A nanobody against a bacterial MoaD/ThiS family protein

The most distinctive residue at this site is a phenylalanine in a loop of the target, a bacterial MoaD/ThiS family protein. Two glutamates precede it, and isoleucines and an arginine lie on nearby strands. The binder is a 112-residue nanobody. All structures and binding effects here are computed, not measured, and may be mistaken.

Target: MQVCIPPPLRSYTGGRARVEVVGSTLGAVLDALDARYPGLRFRIVDEQDRIRPHIRFIVREEFAPTLAYPLETGDEVQIICALSGGSSDLNFNHQGTKTPRRQGRFVPWASP

Starting nanobody: EVQLVESGGGLVQAGGSLRLSCVASGITDGLKIMAWYRQPPGNERDWVATIVKKGTDYADSVKGRFTVSRDNAKNTLYLQMNSLEPEDTATYYCWDYFREIWGQGTLVTVSS

Computed backbone of the complex, before any changes:
């Protein structure tokens, strides 16, 4: 099945927006993703295996609220990152100065 | 090609209501996973709401006050905003997750 990776997580997949993996549940898919891209699962679930508050999964055009959510052959998994303030990279992308990001229409989720 | 155009923004008094529209042009297969984001002046873009075929989800800050909906016959996404507060002042954008495109934005200013 194809997994659509949100832009903030694409550094873990070498910039790939879509990744092919196998798994019969969301949890199995996340395990397969982490096996290929170490560290990716931690960005999606916390230390207690709870889906992080800013992460959503969409399967068959409905929200999939748990890692036990069953998947079928041919399913596509959309991972959504609903970060407040755009992305978390505001604090990491500063060059040590307090320069606010005042660019006009900034689109953190789109890439050229 | 596909374009998203937001409208309905303006100046409104605190406690008031406003309805935003996002019209998608160039679409032949309908709206899929759509969202509203907002960018307060001088701040980063914040997630507001997401709508899928069988559900909606909202940021905690707008739950109970905002309602996202869509009219698939018109390829239009709506955001009904009630009980507006000065903190809701922002440029509001619609986002198409599948096509990864933003609208141009519509400014909402809530005066105290």
């Amino acid at each position: 099945m194809q997994v659509c990776i949100p832009p903030p997580l694409r550094s873990y997949t070498g910039g790939r927006a879509r990744v092919e993996v196998v798994g019969s549940t969301l949890g199995a898919v996340l395990d397969a993703l982490d096996a290929r891209y170490p560290g990716l699962r931690f960005r999606i679930v916390d230390e207690q295996d709870r889906i992080r508050p800013h992460i959503r999964f969409i399967v068959r055009e409905e929200f999939a609220p748990t890692l036990a959510y069953p998947l079928e052959t041919g399913d596509e998994v959309q991972i959504i990152c609903a970060l407040s303030g755009g992305s978390s990279d505001l604090n990491f992308n500063h060059q040590g100065t307090k320069t606010p990001r005042r660019q006009g229409r900034f689109v953190p989720w789109a890439s050229p | 090609e596909v374009q998203l155009v937001e409208s309905g923004g303006g100046l409104v008094q605190a406690g008031g209501s406003l309805r935003l529209s996002c019209v998608a042009s160039g679409i032949t297969d309908g709206l899929k996973i759509m969202a509203w984001y907002r960018q307060p002046p001088g701040n980063e873009r914040d997630w507001v709401a997401t709508i899928v075929k069988k559900g909606t989800d909202y940021a905690d800050s707008v739950k109970g006050r905002f309602t996202v909906s869509r009219d698939n016959a018109k390829n239009t996404l709506y955001l009904q905003m009630n009980s507006l507060e000065p903190e809701d002042t922002a440029t509001y954008y619609c986002w198409d997750y599948f096509r990864e495109i933003w609208g141009q934005g519509t400014l909402v200013t809530v005066s105290s």

Numbering is sequential along each chain, not by an antibody scheme. Mutations are always in the nanobody, and each trial is built on and compared with the template, the best design so far.

Trial 1. I33V shortens a CDR1 side chain that rests on the target's I58 and Q78. Judged against the template, its predicted effect on binding is neutral. V33 keeps I58 and trades Q78 for E61. The pose shifts, bringing the binder's K32 against E61 but breaking the salt bridge from its E100 to the target's R10. Gains and losses may cancel, and the template stays.

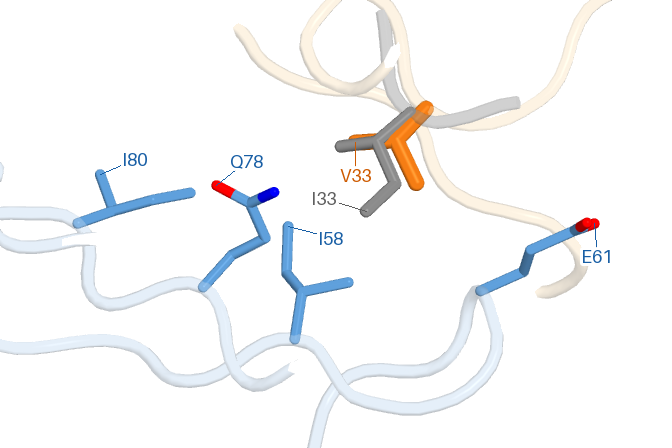
I33V, with the old side chain in gray, the new one in orange and target residues I58, E61, Q78 and I80 in blue. These views use one predicted model apiece and draw its polar contacts as dashes; the description keeps to bonds found in a majority of the models.

Trial 2. I33Y puts an aromatic ring at that same I58 and Q78 contact, while G55N replaces a CDR2 glycine that only grazes the target's F63. The computed verdict is reduced binding. The model cannot place this variant reliably. Tyrosine may be too bulky, or the loop may need glycine's flexibility, but the two effects cannot be separated.

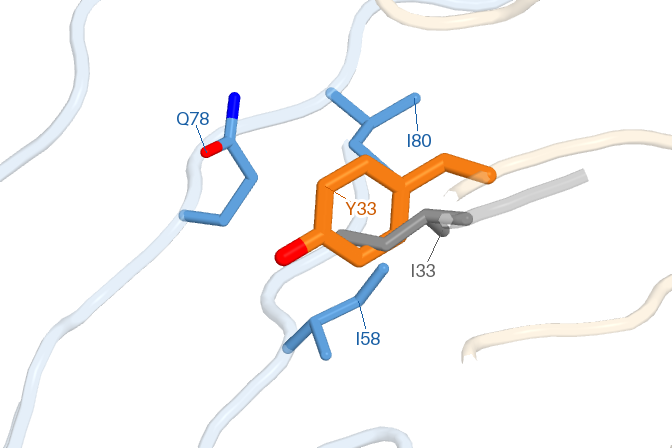
I33Y beside target residues I58, Q78 and I80.

Trial 3. G55S alters the same glycine near the target's F63, and Y97F removes the hydroxyl from a CDR3 tyrosine lying on the target's I80. With both applied, binding is expected to weaken. Again no dependable pose emerges, so contacts offer no explanation. Losing the glycine is common to this trial and the previous one, which makes it a suspect and no more.

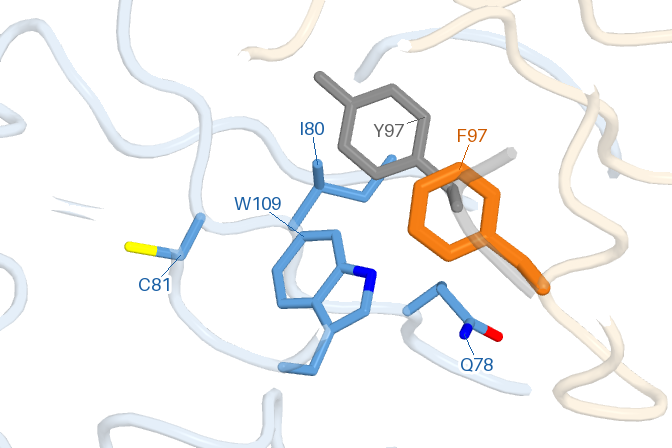
Y97F with target residues Q78, I80, C81 and W109.

Trial 4. V52I and K53P are neighbors in CDR2, where V52 touches the target's I58, E61 and F63, and K53 leans on E61. In the prediction, the pair seems to help greatly, and it becomes the template. I52 contacts I58, E62 and F63, P53 stays on E61, and a shift in pose brings the binder's W47 onto the target's L83. Isoleucine may fill the hydrophobic space better while proline stiffens the loop, though this trial cannot divide the credit.

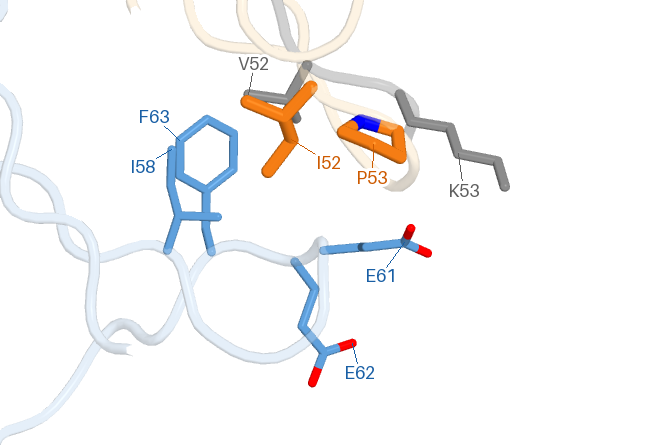
V52I and K53P against target residues I58, E61, E62 and F63.

Trial 5. D57I replaces a CDR2 aspartate that forms a salt bridge with the target's R56 and touches F63. Y97V shrinks the tyrosine, which in this template both covers the target's I80 and hydrogen bonds to the C81 backbone. The modelled effect on binding is a large reduction. No trustworthy pose is found. Neither new side chain can make the old polar interaction, so either could be responsible.

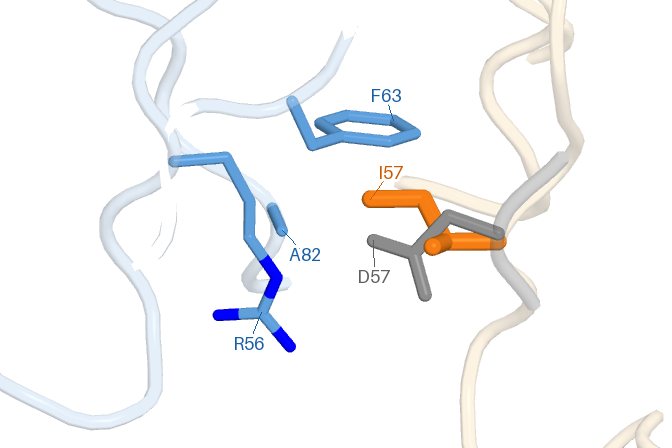
D57I near target residues R56, F63 and A82.

Trial 6. K54R changes a CDR2 residue that lies along the target's E61 and E62, with a backbone hydrogen bond to E61. D57Q neutralizes the partner of the target's R56. The predicted verdict is sharply reduced binding. R54 retains the lysine's contacts, whereas Q57 offers R56 a hydrogen bond in place of the salt bridge. The pose moves, and the binder's W47 leaves L83. The missing charge is a plausible cause, but it is not isolated.

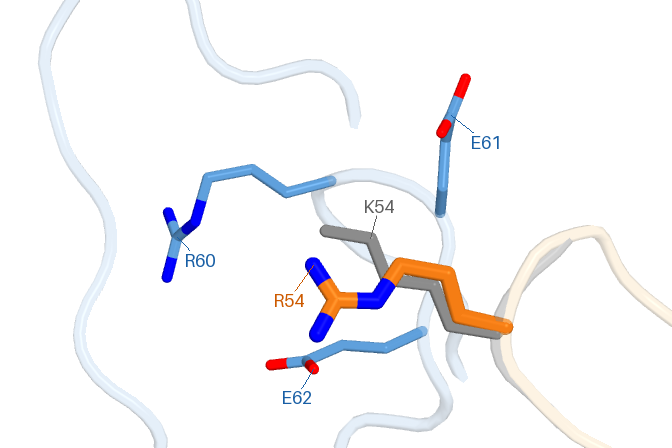
K54R alongside target residues R60, E61 and E62.

Trial 7. Y97I and E100Y both alter CDR3, where Y97 engages the target's I80 and C81, and E100 pairs with its R10. When they are applied, the model says binding should weaken considerably. I97 still touches I80 but loses the hydrogen bond, and Y100 settles on the target's P7 with no salt bridge. Nonpolar contact apparently does not make up for those polar links.

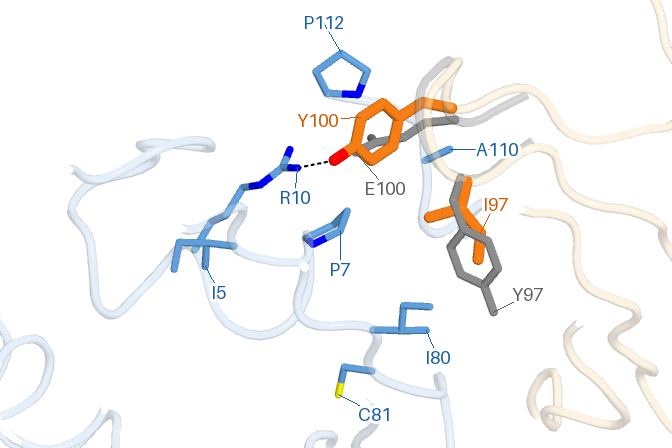
Y97I and E100Y with target residues including P7, R10, I80 and C81.

Trial 8. I33V returns, at the contact with the target's I58 and Q78, together with F98W, which enlarges a CDR3 ring that hardly reaches Q78. The combination seems to help predicted binding and becomes the template. V33 now sits on I58 and I80, and W98 lies against Q78. The binder's framework residues E44 and R45 gain hydrogen bonds to the target backbone at G86 and G85, respectively. Since I33V alone was neutral earlier, the larger ring is the likelier contributor, although it is never tested by itself.

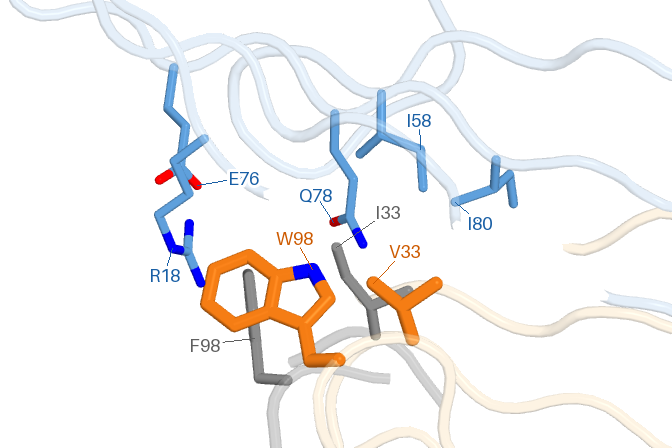
F98W and I33V with target residues R18, I58, E76, Q78 and I80.

Trial 9. D57N swaps the aspartate paired with the target's R56 for its amide, and W98S removes the ring resting on the target's Q78. The computed effect is a steep reduction in binding. N57 hydrogen bonds to R56 without a charge pair, S98 scarcely meets Q78, and the shifted pose takes the binder's V33 off I80. Lost charge and lost surface could both matter.

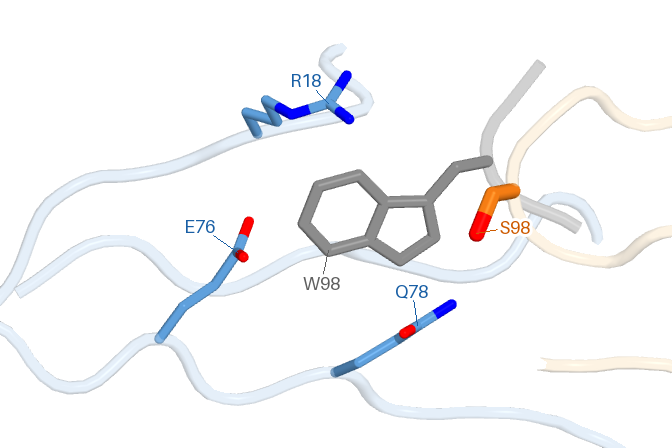
W98S near target residues R18, E76 and Q78.

Trial 10. P53K restores the original lysine where proline touches the target's E61. The verdict from the model is reduced binding. K53 does form a salt bridge with E61, but the pose shifts, and the binder loses its V33 contact with I80 and its E44 hydrogen bond to G86. This single mutation supports proline's value, probably through loop shape, and shows that an added salt bridge need not improve a design.

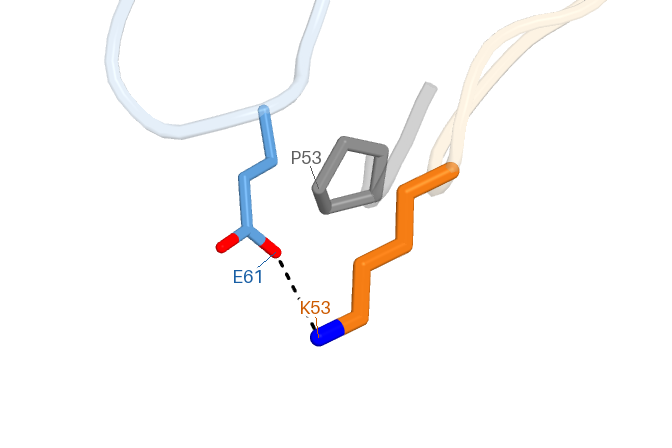
P53K next to the target's E61.

Trial 11. T50W enlarges a CDR2 threonine that only brushes the target's F63 and I80. With it in place, binding is predicted to strengthen, and this becomes the template. W50 spreads across F63, I80, C81 and A82, and the adjusted pose puts the binder's Y97 on the target's P7. The indole likely fills a hydrophobic gap that threonine left open.

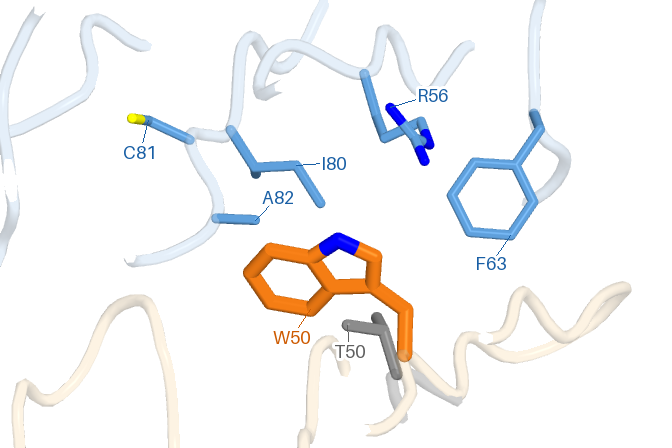
T50W among target residues R56, F63, I80, C81 and A82.

Trial 12. I52N makes the contact with the target's I58, E62 and F63 polar. E100I removes a glutamate that touches the target's P7 and pairs with R10. The change seems to hurt predicted binding badly. The variant's placement is uncertain. An amide against hydrophobic residues and an arginine without its partner are both credible explanations.

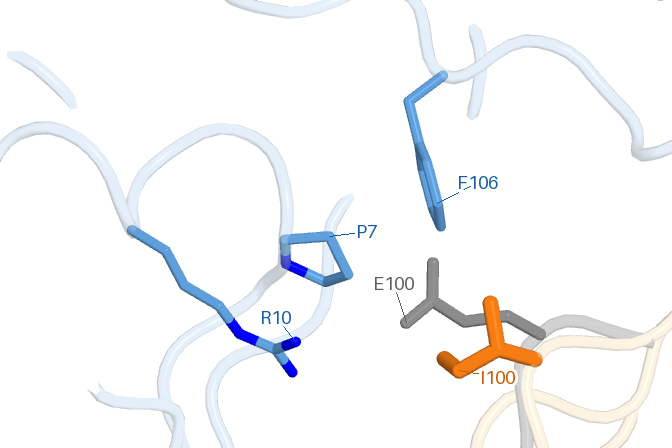
E100I, laid onto the earlier design's pose, with target residues P7, R10 and F106.

Trial 13. I52W puts a large ring where isoleucine meets the target's I58, E62 and F63. Against the template, the expected effect is a major reduction in binding. No convincing pose results. As the only mutation, tryptophan bears the blame, presumably because this space is already well filled, unlike the gap at position 50.

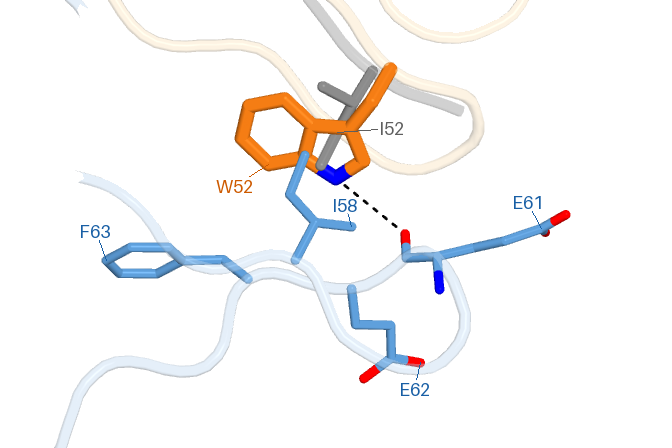
I52W with target residues I58, E61, E62 and F63.

Trial 14. V33Y and I52Y replace two aliphatic residues that share the target's I58, with V33 also touching I80 and I52 also touching E62 and F63. The modelled verdict is greatly reduced binding. The complex has no well-defined arrangement. Crowding would fit the earlier aromatic substitutions at both positions, but neither tyrosine can be singled out.

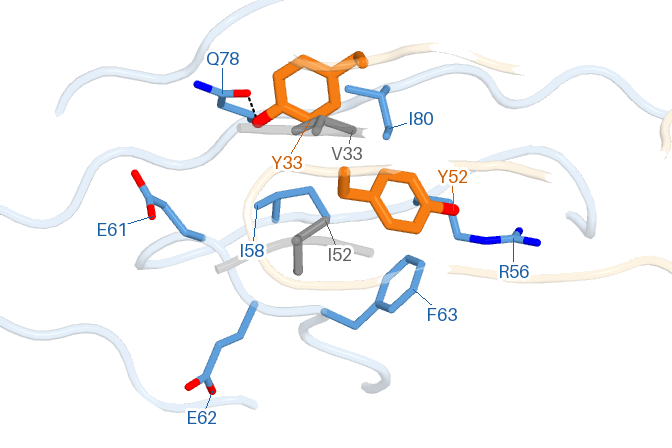
I52Y and V33Y around target residues including I58, F63 and I80.

Trial 15. Y97R replaces the tyrosine that contacts the target's P7 and I80 and hydrogen bonds to the C81 backbone. When it is applied, computed binding should weaken severely. R97 finds a hydrogen bond to the I79 backbone but puts positive charge near the target's R10. The pose shifts, pulling the binder's W50 off F63 and C81 and its V33 off I80. Repulsion and the loss of the ring's packing probably combine.

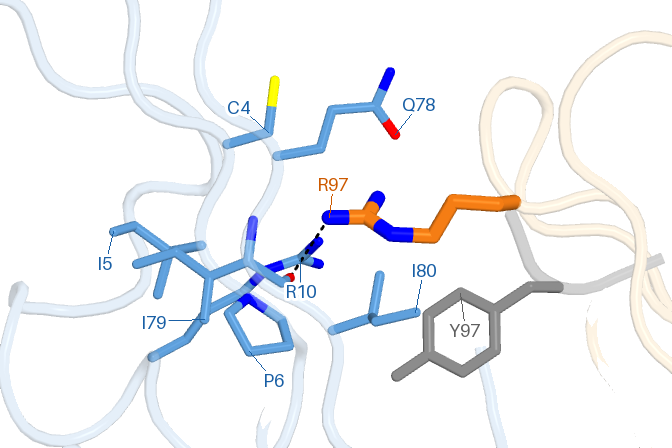
Y97R with target residues including P6, R10, I79 and I80.

Trial 16. I52L changes the branching of the side chain on the target's I58, E62 and F63, and G55V adds bulk to the glycine at the edge of F63. The pair seems to hurt heavily in the prediction. L52 keeps I58 and F63, and V55 contacts E62 and F63. However, the binder's K54 loses its backbone hydrogen bond to E61, and its W50 lets go of C81. Either mutation may distort CDR2.

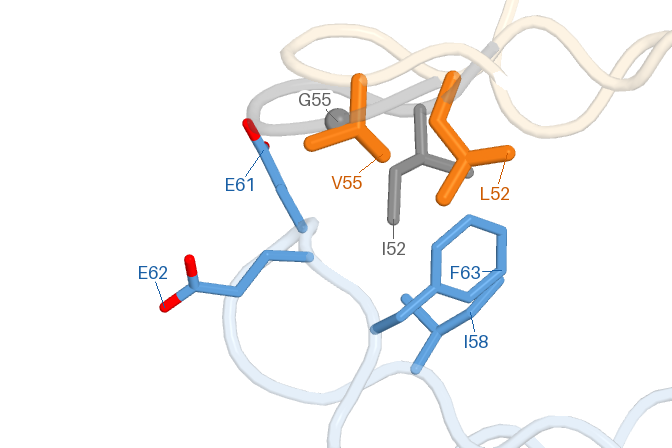
I52L and G55V beside target residues I58, E61, E62 and F63.

The best design overall comes from trial 11 and carries I33V, T50W, V52I, K53P and F98W. It is predicted to bind far better than the starting nanobody, with a confidently modelled interface.

Final nanobody: EVQLVESGGGLVQAGGSLRLSCVASGITDGLKVMAWYRQPPGNERDWVAWIIPKGTDYADSVKGRFTVSRDNAKNTLYLQMNSLEPEDTATYYCWDYWREIWGQGTLVTVSS

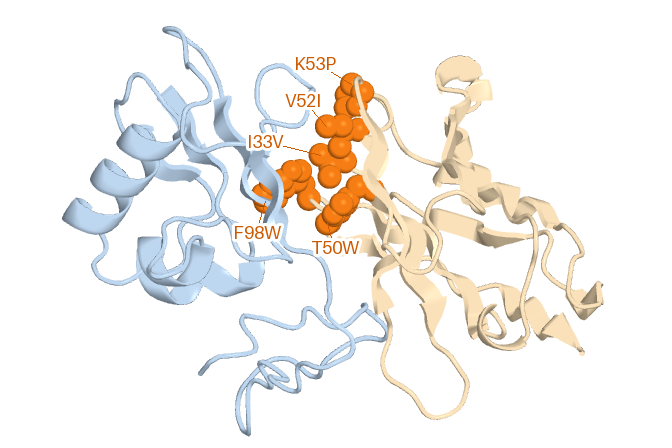
The final complex, with the target in pale blue, the nanobody in pale orange and the side chains that differ from the start as orange spheres.

The predictions favor a binder that covers the target's I58, F63 and I80 with side chains sized to the available room. That means tryptophan at binder position 50, isoleucine at 52, and valine or isoleucine at 33. In CDR3, they favor Y97 against the target's P7, I80 and C81, and W98, which in the final model spans the target's C4 to P6 and Q78 to I80. Proline at 53 appears to suit the loop in which K54 bonds to the target's E61 backbone, while the framework's Y37 and W47 hold the target's L83.

They also favor acidic D57 and E100 opposite the target's R56 and R10, and keeping glycine at 55, although these positions were only changed alongside others. The clearest things to avoid are tryptophan at 52, arginine at 97 and trading the proline at 53 for lysine. Paired mutations also argue, less firmly, against tyrosine at 33 and against tyrosine, asparagine or leucine at 52.